# Shaping a nanobody against holo-[acyl-carrier-protein] synthase

The starting design is a nanobody that rests against helices and a neighbouring loop of bacterial holo-[acyl-carrier-protein] synthase.

Target sequence: MNNYPKIIGIGIDIIEVTRIASSCQKWVDRFEQRIYTQKERNYCGEPPLRYQRLAARFAAKEATFKALGTGLINGMQWTDIEVLPDELGKPIITLLNETKRYAETIGVSEQMITLSHTNDYAVANVILFGYPSTIKT

Starting nanobody: QGQLVESGGGLVQPGGSLRLSCADAGSTFSDNSMAWYRQAPGKERELVARITSTGKTKYADFVKGRFTISRDNAKSTLYLQMNSLKPEDTAMYYCARDDLRGTEMTEYWGQGTRVTVSA

Backbone model:
Amino acid sequence: MNNYPKIIGIGIDIIEVTRIASSCQKWVDRFEQRIYTQKERNYCGEPPLRYQRLAARFAAKEATFKALGTGLINGMQWTDIEVLPDELGKPIITLLNETKRYAETIGVSEQMITLSHTNDYAVANVILFGYPSTIKT
Amino acid sequence: QGQLVESGGGLVQPGGSLRLSCADAGSTFSDNSMAWYRQAPGKERELVARITSTGKTKYADFVKGRFTISRDNAKSTLYLQMNSLKPEDTAMYYCARDDLRGTEMTEYWGQGTRVTVSA
Repeated sequence: MNNYPKIIGIGIDIIEVTRIASSCQKWVDRFEQRIYTQKERNYCGEPPLRYQRLAARFAAKEATFKALGTGLINGMQWTDIEVLPDELGKPIITLLNETKRYAETIGVSEQMITLSHTNDYAVANVILFGYPSTIKT
Repeated sequence: QGQLVESGGGLVQPGGSLRLSCADAGSTFSDNSMAWYRQAPGKERELVARITSTGKTKYADFVKGRFTISRDNAKSTLYLQMNSLKPEDTAMYYCARDDLRGTEMTEYWGQGTRVTVSA
């Protein structure tokens, strides 16, 4: 019996900070509330740093859907993926709702993330770990 | 694409009720926020109500509890129940869908259904 977790998926995404800023400014709450949880919006604070932080979280959500291999399907929402720092400032990714349920069906038990950015770009890498489902027959 | 079709409009007396429907033939109804807007002759289009994909609602101040927005994701249909109608509610009513592709949000509109409130 294999008791070690395996990599189930990996994803990376990069996004221009200005694209996030432009959408936030044009659509205001309609864009931000569609993509980010209230906790994420509170954490990201005020401009100008707000847009770098939001861009990093957008990239993290995209990277997560890439790691799941699904894109956004069947009741999954952008807000099912929440990225907040721990006490030391390390980004922690939490899966919620339908996206969590799907991840569990494919064996995901743990997720890790790293974020980086410049003034112009944000990038996120997500690794999903767990115990892949065994296929009978 | 603009595959939203409104129905249920008509002529009604003050104090009356109408139920508007919006059928979404697009494949992404359940994923998207939906809204009703209205435009009276010579006026700008204004928000009436918005509902998220998970059912959270927001109403314009002039609604004052008279209208209820709802959605049926299984039927890909948006509704607006309009009660206690007033002459100032006379307008063309439009269904709208907020599509998100990556970071790009696009707003799609139906052709509208006319509501006339008069004695």

Numbering runs sequentially along each chain, without an antibody scheme. In the binder's CDR3, L100, T103 and M105 cover a hydrophobic patch including target I15, W27, F31 and F58, while D98 and E107 form salt bridges with target R30. CDR1 hydrogen-bonds to target R34, and CDR2 to target Q77.

All structures and outcomes here are computed, and no binding has been measured. Each trial changes the parent, the best binder design so far.

## T to D at position 103, T to K at position 106

What do two new charges in CDR3 do? The variant ranks higher and becomes the parent. D103 replaces threonine's hydrogen bond to target R19 with a salt bridge, while K106 only grazes target W27. The bridge is the likelier contributor, though neither change is tested alone.

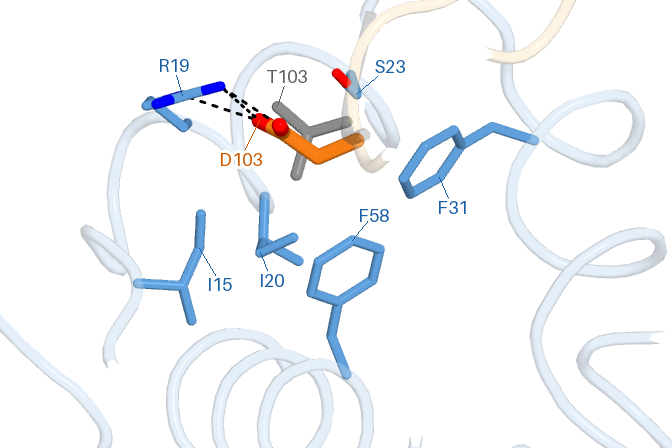
T to D at position 103 near target R19, S23 and F58, with the old side chain gray, the new orange and target residues blue. In every panel, a dashed line is a polar contact in that particular model; the description keeps to bonds found in a majority of the models.

## D to Y at position 31, K to N at 58, D to W at 98, L to E at 100

How does this scattered set fare? Predicted affinity is far lower, and no reliable placement emerges. The parent's D98 pairs with target R30, and its L100 lies against target F31 and I35. Removing that acid while charging a hydrophobic contact may explain the drop.

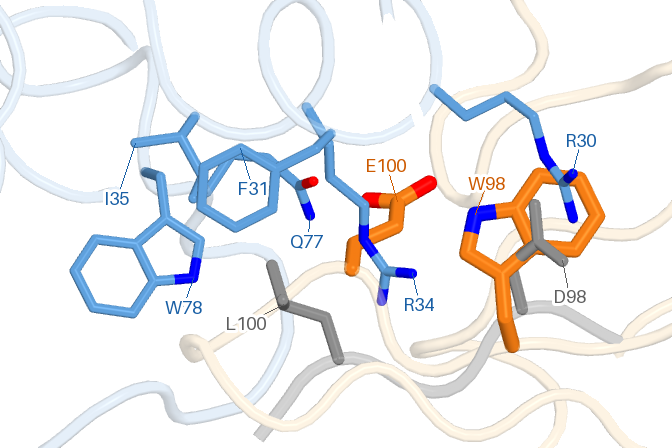
L to E at position 100 and D to W at 98, overlaid on the parent's pose near target R30, F31 and R34.

## D to I at position 31, S to Y at 33, T to V at 54, D to P at 103

What if all three loops become more hydrophobic? This design outperforms the parent in silico and replaces it. I31 trades a backbone hydrogen bond to target R34 for packing against target L72 and I73. Y33 leans on target R34, and V54 reaches target G75 as well as Q77.

P103 nestles among target I15, R19, I20, F31 and F58, while binder E104 takes over the salt bridge to R19. The added packing appears to outweigh hydrogen bonds lost from binder N32 and S53.

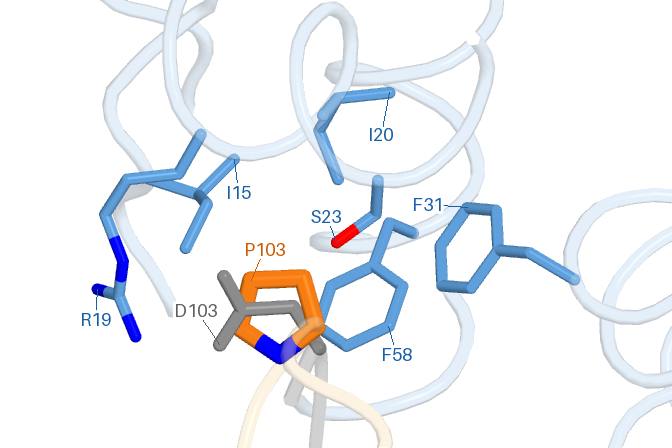
D to P at position 103 among target I15, R19, I20, F31 and F58.

## S to T at position 53, P to E at position 103

What follows when an acid returns to position 103, alongside a CDR2 threonine? The variant ranks far lower, with its position on the target uncertain. S53 makes little contact in the parent, so suspicion falls on replacing proline. Since aspartate is accommodated there earlier, glutamate's length may matter more than its charge.

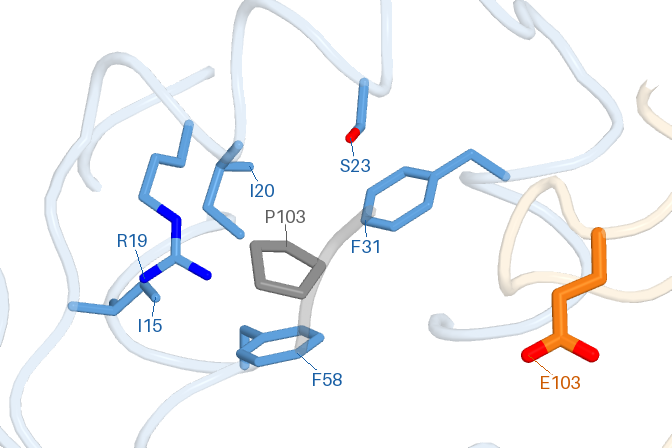
P to E at position 103, overlaid on the parent's pose near target R19, F31 and F58.

## S to Y at position 30, D to R at position 98

How do a larger ring-bearing residue and a charge reversal play out? They are predicted to be very damaging, leaving no dependable pose. Arginine would put a positive charge beside target R30, where D98 supplies a salt bridge. Tyrosine might also crowd target N74, which S30 touches.

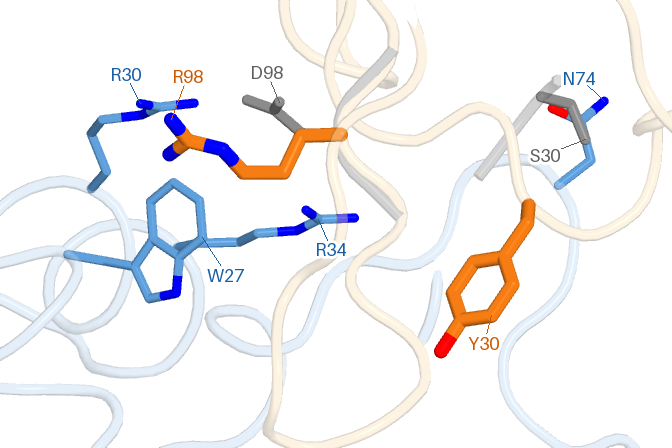
S to Y at position 30 and D to R at 98, overlaid on the parent's pose near target R30, R34 and N74.

## Y to S at position 33, P to I at position 103

What happens with serine restored and isoleucine replacing proline? The design underperforms badly in silico. S33 gives up most of tyrosine's contact with target R34, and I103 keeps proline's partners except target I20. Renewed CDR1 hydrogen bonds to R34 apparently do not compensate.

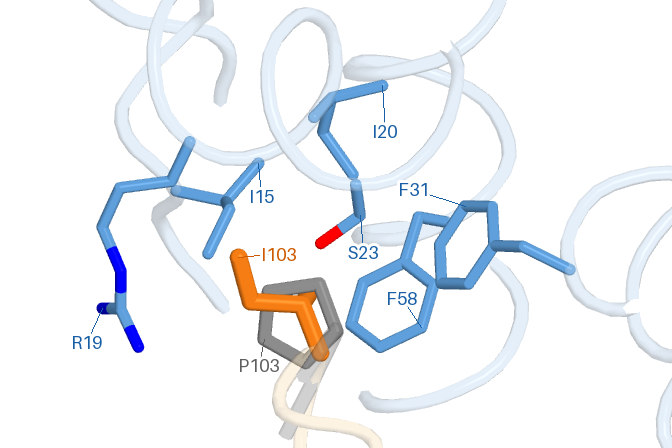
P to I at position 103 near target I15, I20, F31 and F58.

## I to N at position 31, Y to S at position 33

Does a more polar CDR1 change the picture? Predicted affinity is lower. N31 hydrogen-bonds to target R34 and L72 but loses target I73, and S33 has no lasting contact. Packing seems more valuable here than extra hydrogen bonds.

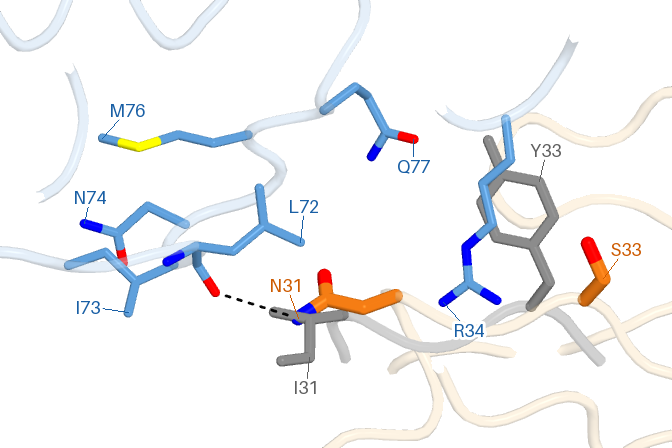
I to N at position 31 and Y to S at 33 near target R34, L72 and I73.

## E to W at position 104, E to Y at position 107

What comes of exchanging two acids for aromatics? The variant ranks far lower and cannot be placed reliably. In the parent, E104 pairs with target R19 and E107 with target R30. Neutral rings cannot form those salt bridges, a plausible cause.

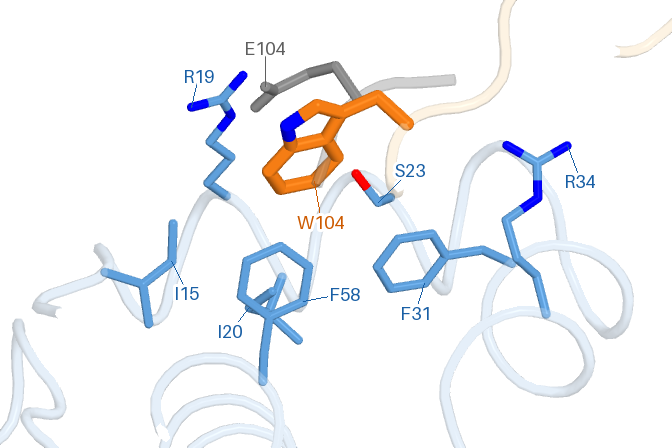
E to W at position 104 near target R19, S23 and F58.

## N to Q at position 32, S to Y at 53, V to P at 54, D to A at 99

How does reworking mostly light contacts turn out? Predicted affinity is much lower. Y53 takes up valine's packing against target G75 and Q77, P54 merely brushes Q77, and positions 32 and 99 remain marginal. The contacts do not explain so large a drop.

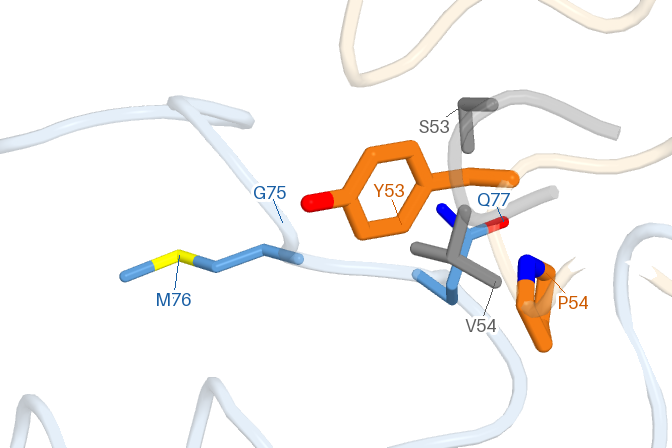
S to Y at position 53 and V to P at 54 beside target G75, M76 and Q77.

## I to Y at position 31, P to E at position 103

What about pairing glutamate with a CDR1 tyrosine? The combination is predicted to be severely damaging and yields no convincing pose. It replaces both the isoleucine against target L72 and I73 and the proline in the hydrophobic patch, so either change could be responsible.

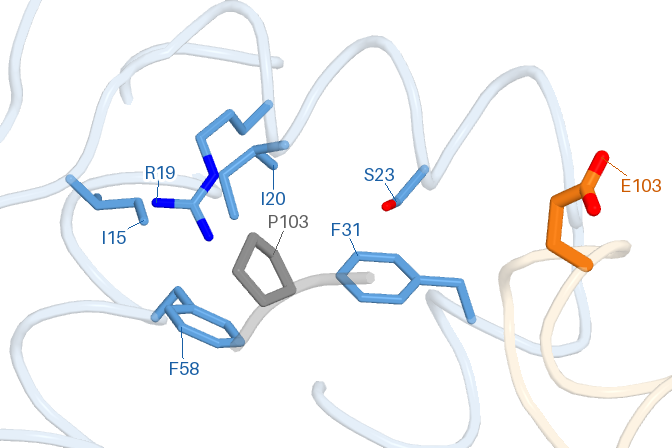
P to E at position 103, overlaid on the parent's pose near target I15, I20 and F58.

## S to R at position 53, V to S at position 54

Where does a more polar CDR2 rank? Far lower, with no trustworthy placement. Serine offers less surface than valine to target G75 and Q77, and arginine may be too large beside target M76 and Q77.

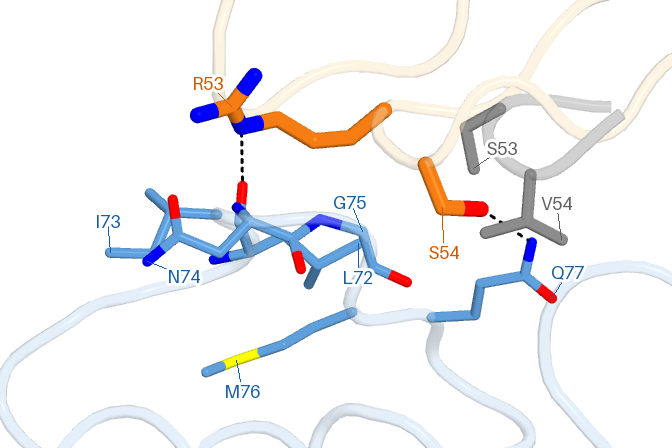
S to R at position 53 and V to S at 54 near target G75, M76 and Q77.

## M to Y at position 105, E to Y at position 107

How do two tyrosines in CDR3 perform? They underperform heavily in silico, and the pose is unresolved. The parent's flexible M105 fits against target W27, R30 and F31, where a rigid ring may not. Y107 also removes an acid that pairs with target R30.

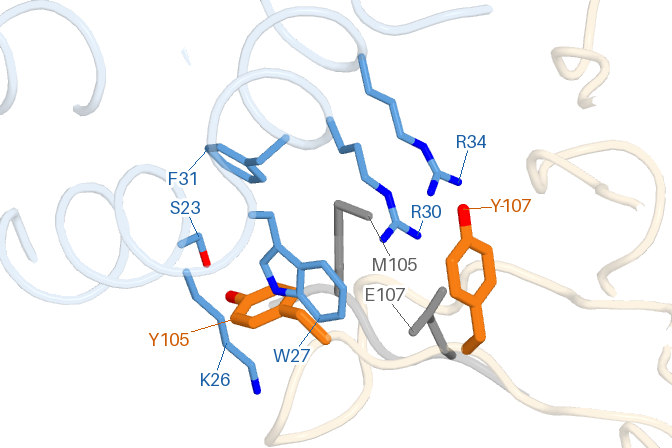
M to Y at position 105 and E to Y at 107, overlaid on the parent's pose near target W27, R30 and F31.

## S to A at position 30, S to N at position 53

What does replacing these two serines do? It is predicted to be advantageous, and both changes carry forward. A30 keeps serine's contact with target N74. N53 turns a glancing contact into a hydrogen bond with the backbone of target M76, which may account for the gain.

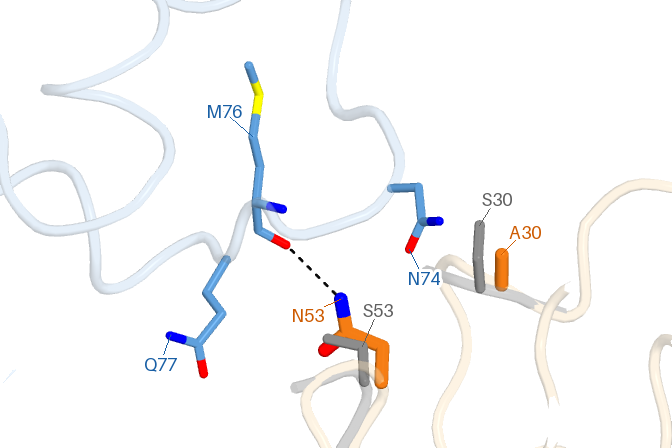
S to N at position 53 and S to A at 30 near target N74, M76 and Q77.

## I to N at position 31, V to T at position 54

How do polar side chains of similar size compare? The variant ranks lower. T54 preserves valine's contacts, whereas N31 again exchanges packing on target I73 for hydrogen bonds. That points toward position 31, without isolating it.

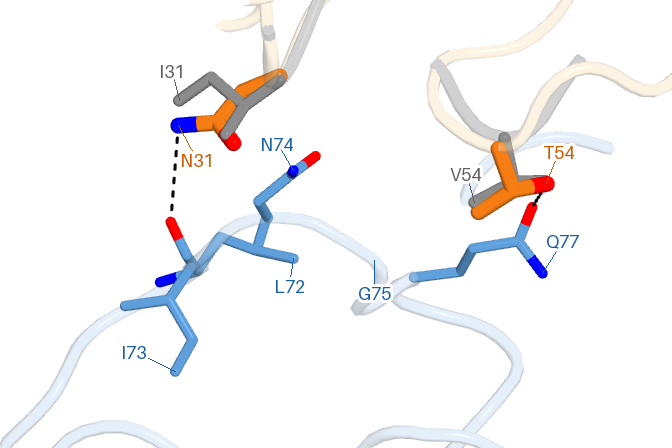
I to N at position 31 and V to T at 54 near target L72, I73, G75 and Q77.

## A to G at position 30, D to E at 99, P to A at 103, M to L at 105

What do these modest changes in shape add up to? Predicted affinity is lower. G30 scarcely reaches target N74, A103 loses target I15, I20 and F31, and binder E104 loses its salt bridge. E99 stays marginal, while L105 keeps methionine's partners and adds target R34. The smaller side chains seem the likelier cause.

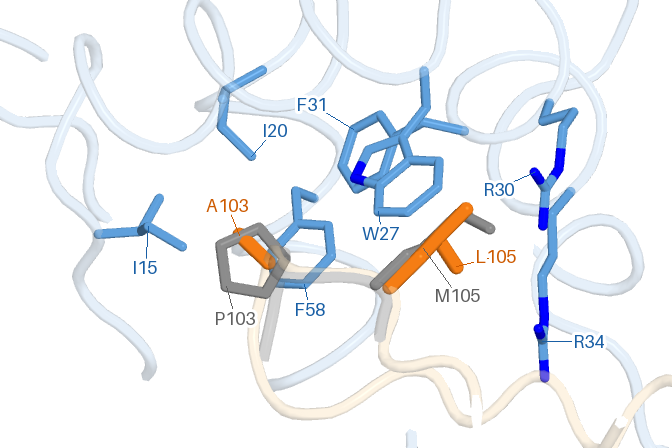
P to A at position 103 and M to L at 105 near target I15, I20, W27 and F31.

## What this target asks of a binder

The best design comes from the trial introducing A30 and N53, and it retains I31, Y33, V54, P103 and K106 from earlier parents. It ranks far higher than the start, with a confidently predicted interface.

Final nanobody: QGQLVESGGGLVQPGGSLRLSCADAGSTFAINYMAWYRQAPGKERELVARITNVGKTKYADFVKGRFTISRDNAKSTLYLQMNSLKPEDTAMYYCARDDLRGPEMKEYWGQGTRVTVSA

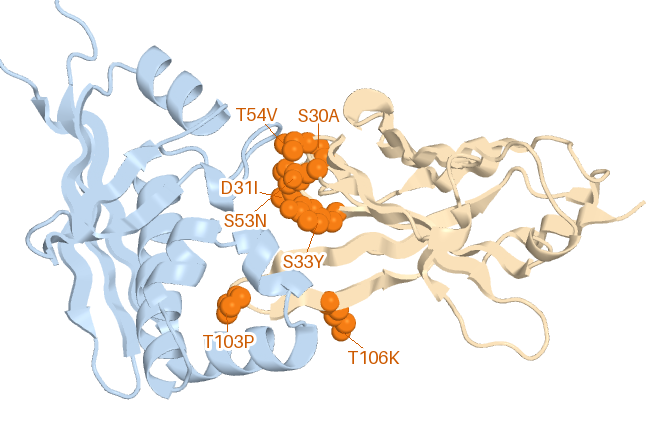
The final complex, with the target pale blue, the binder pale orange and side chains that differ from the start as orange spheres.

The predictions favor a hydrophobic CDR3 centre bordered by acids. Compact P103 fits among target I15, I20, F31 and F58, L100 covers target F31 and W78, and M105 lies against target W27. Around them, D98 and E107 pair with target R30, and E104 with target R19.

In the other loops, they favor a small residue at position 30, aliphatic I31 and V54 along the target loop from L72 to Q77, aromatic Y33 against target R34, and an amide at 53 for the backbone of target M76.

Because every trial combines changes, these individual preferences remain inferences. Within that limit, the predictions argue against removing the bridging acids, charging position 100, putting glutamate, isoleucine or alanine in place of P103, adding bulk at 30 or 53, and trading CDR1 packing for hydrogen bonds.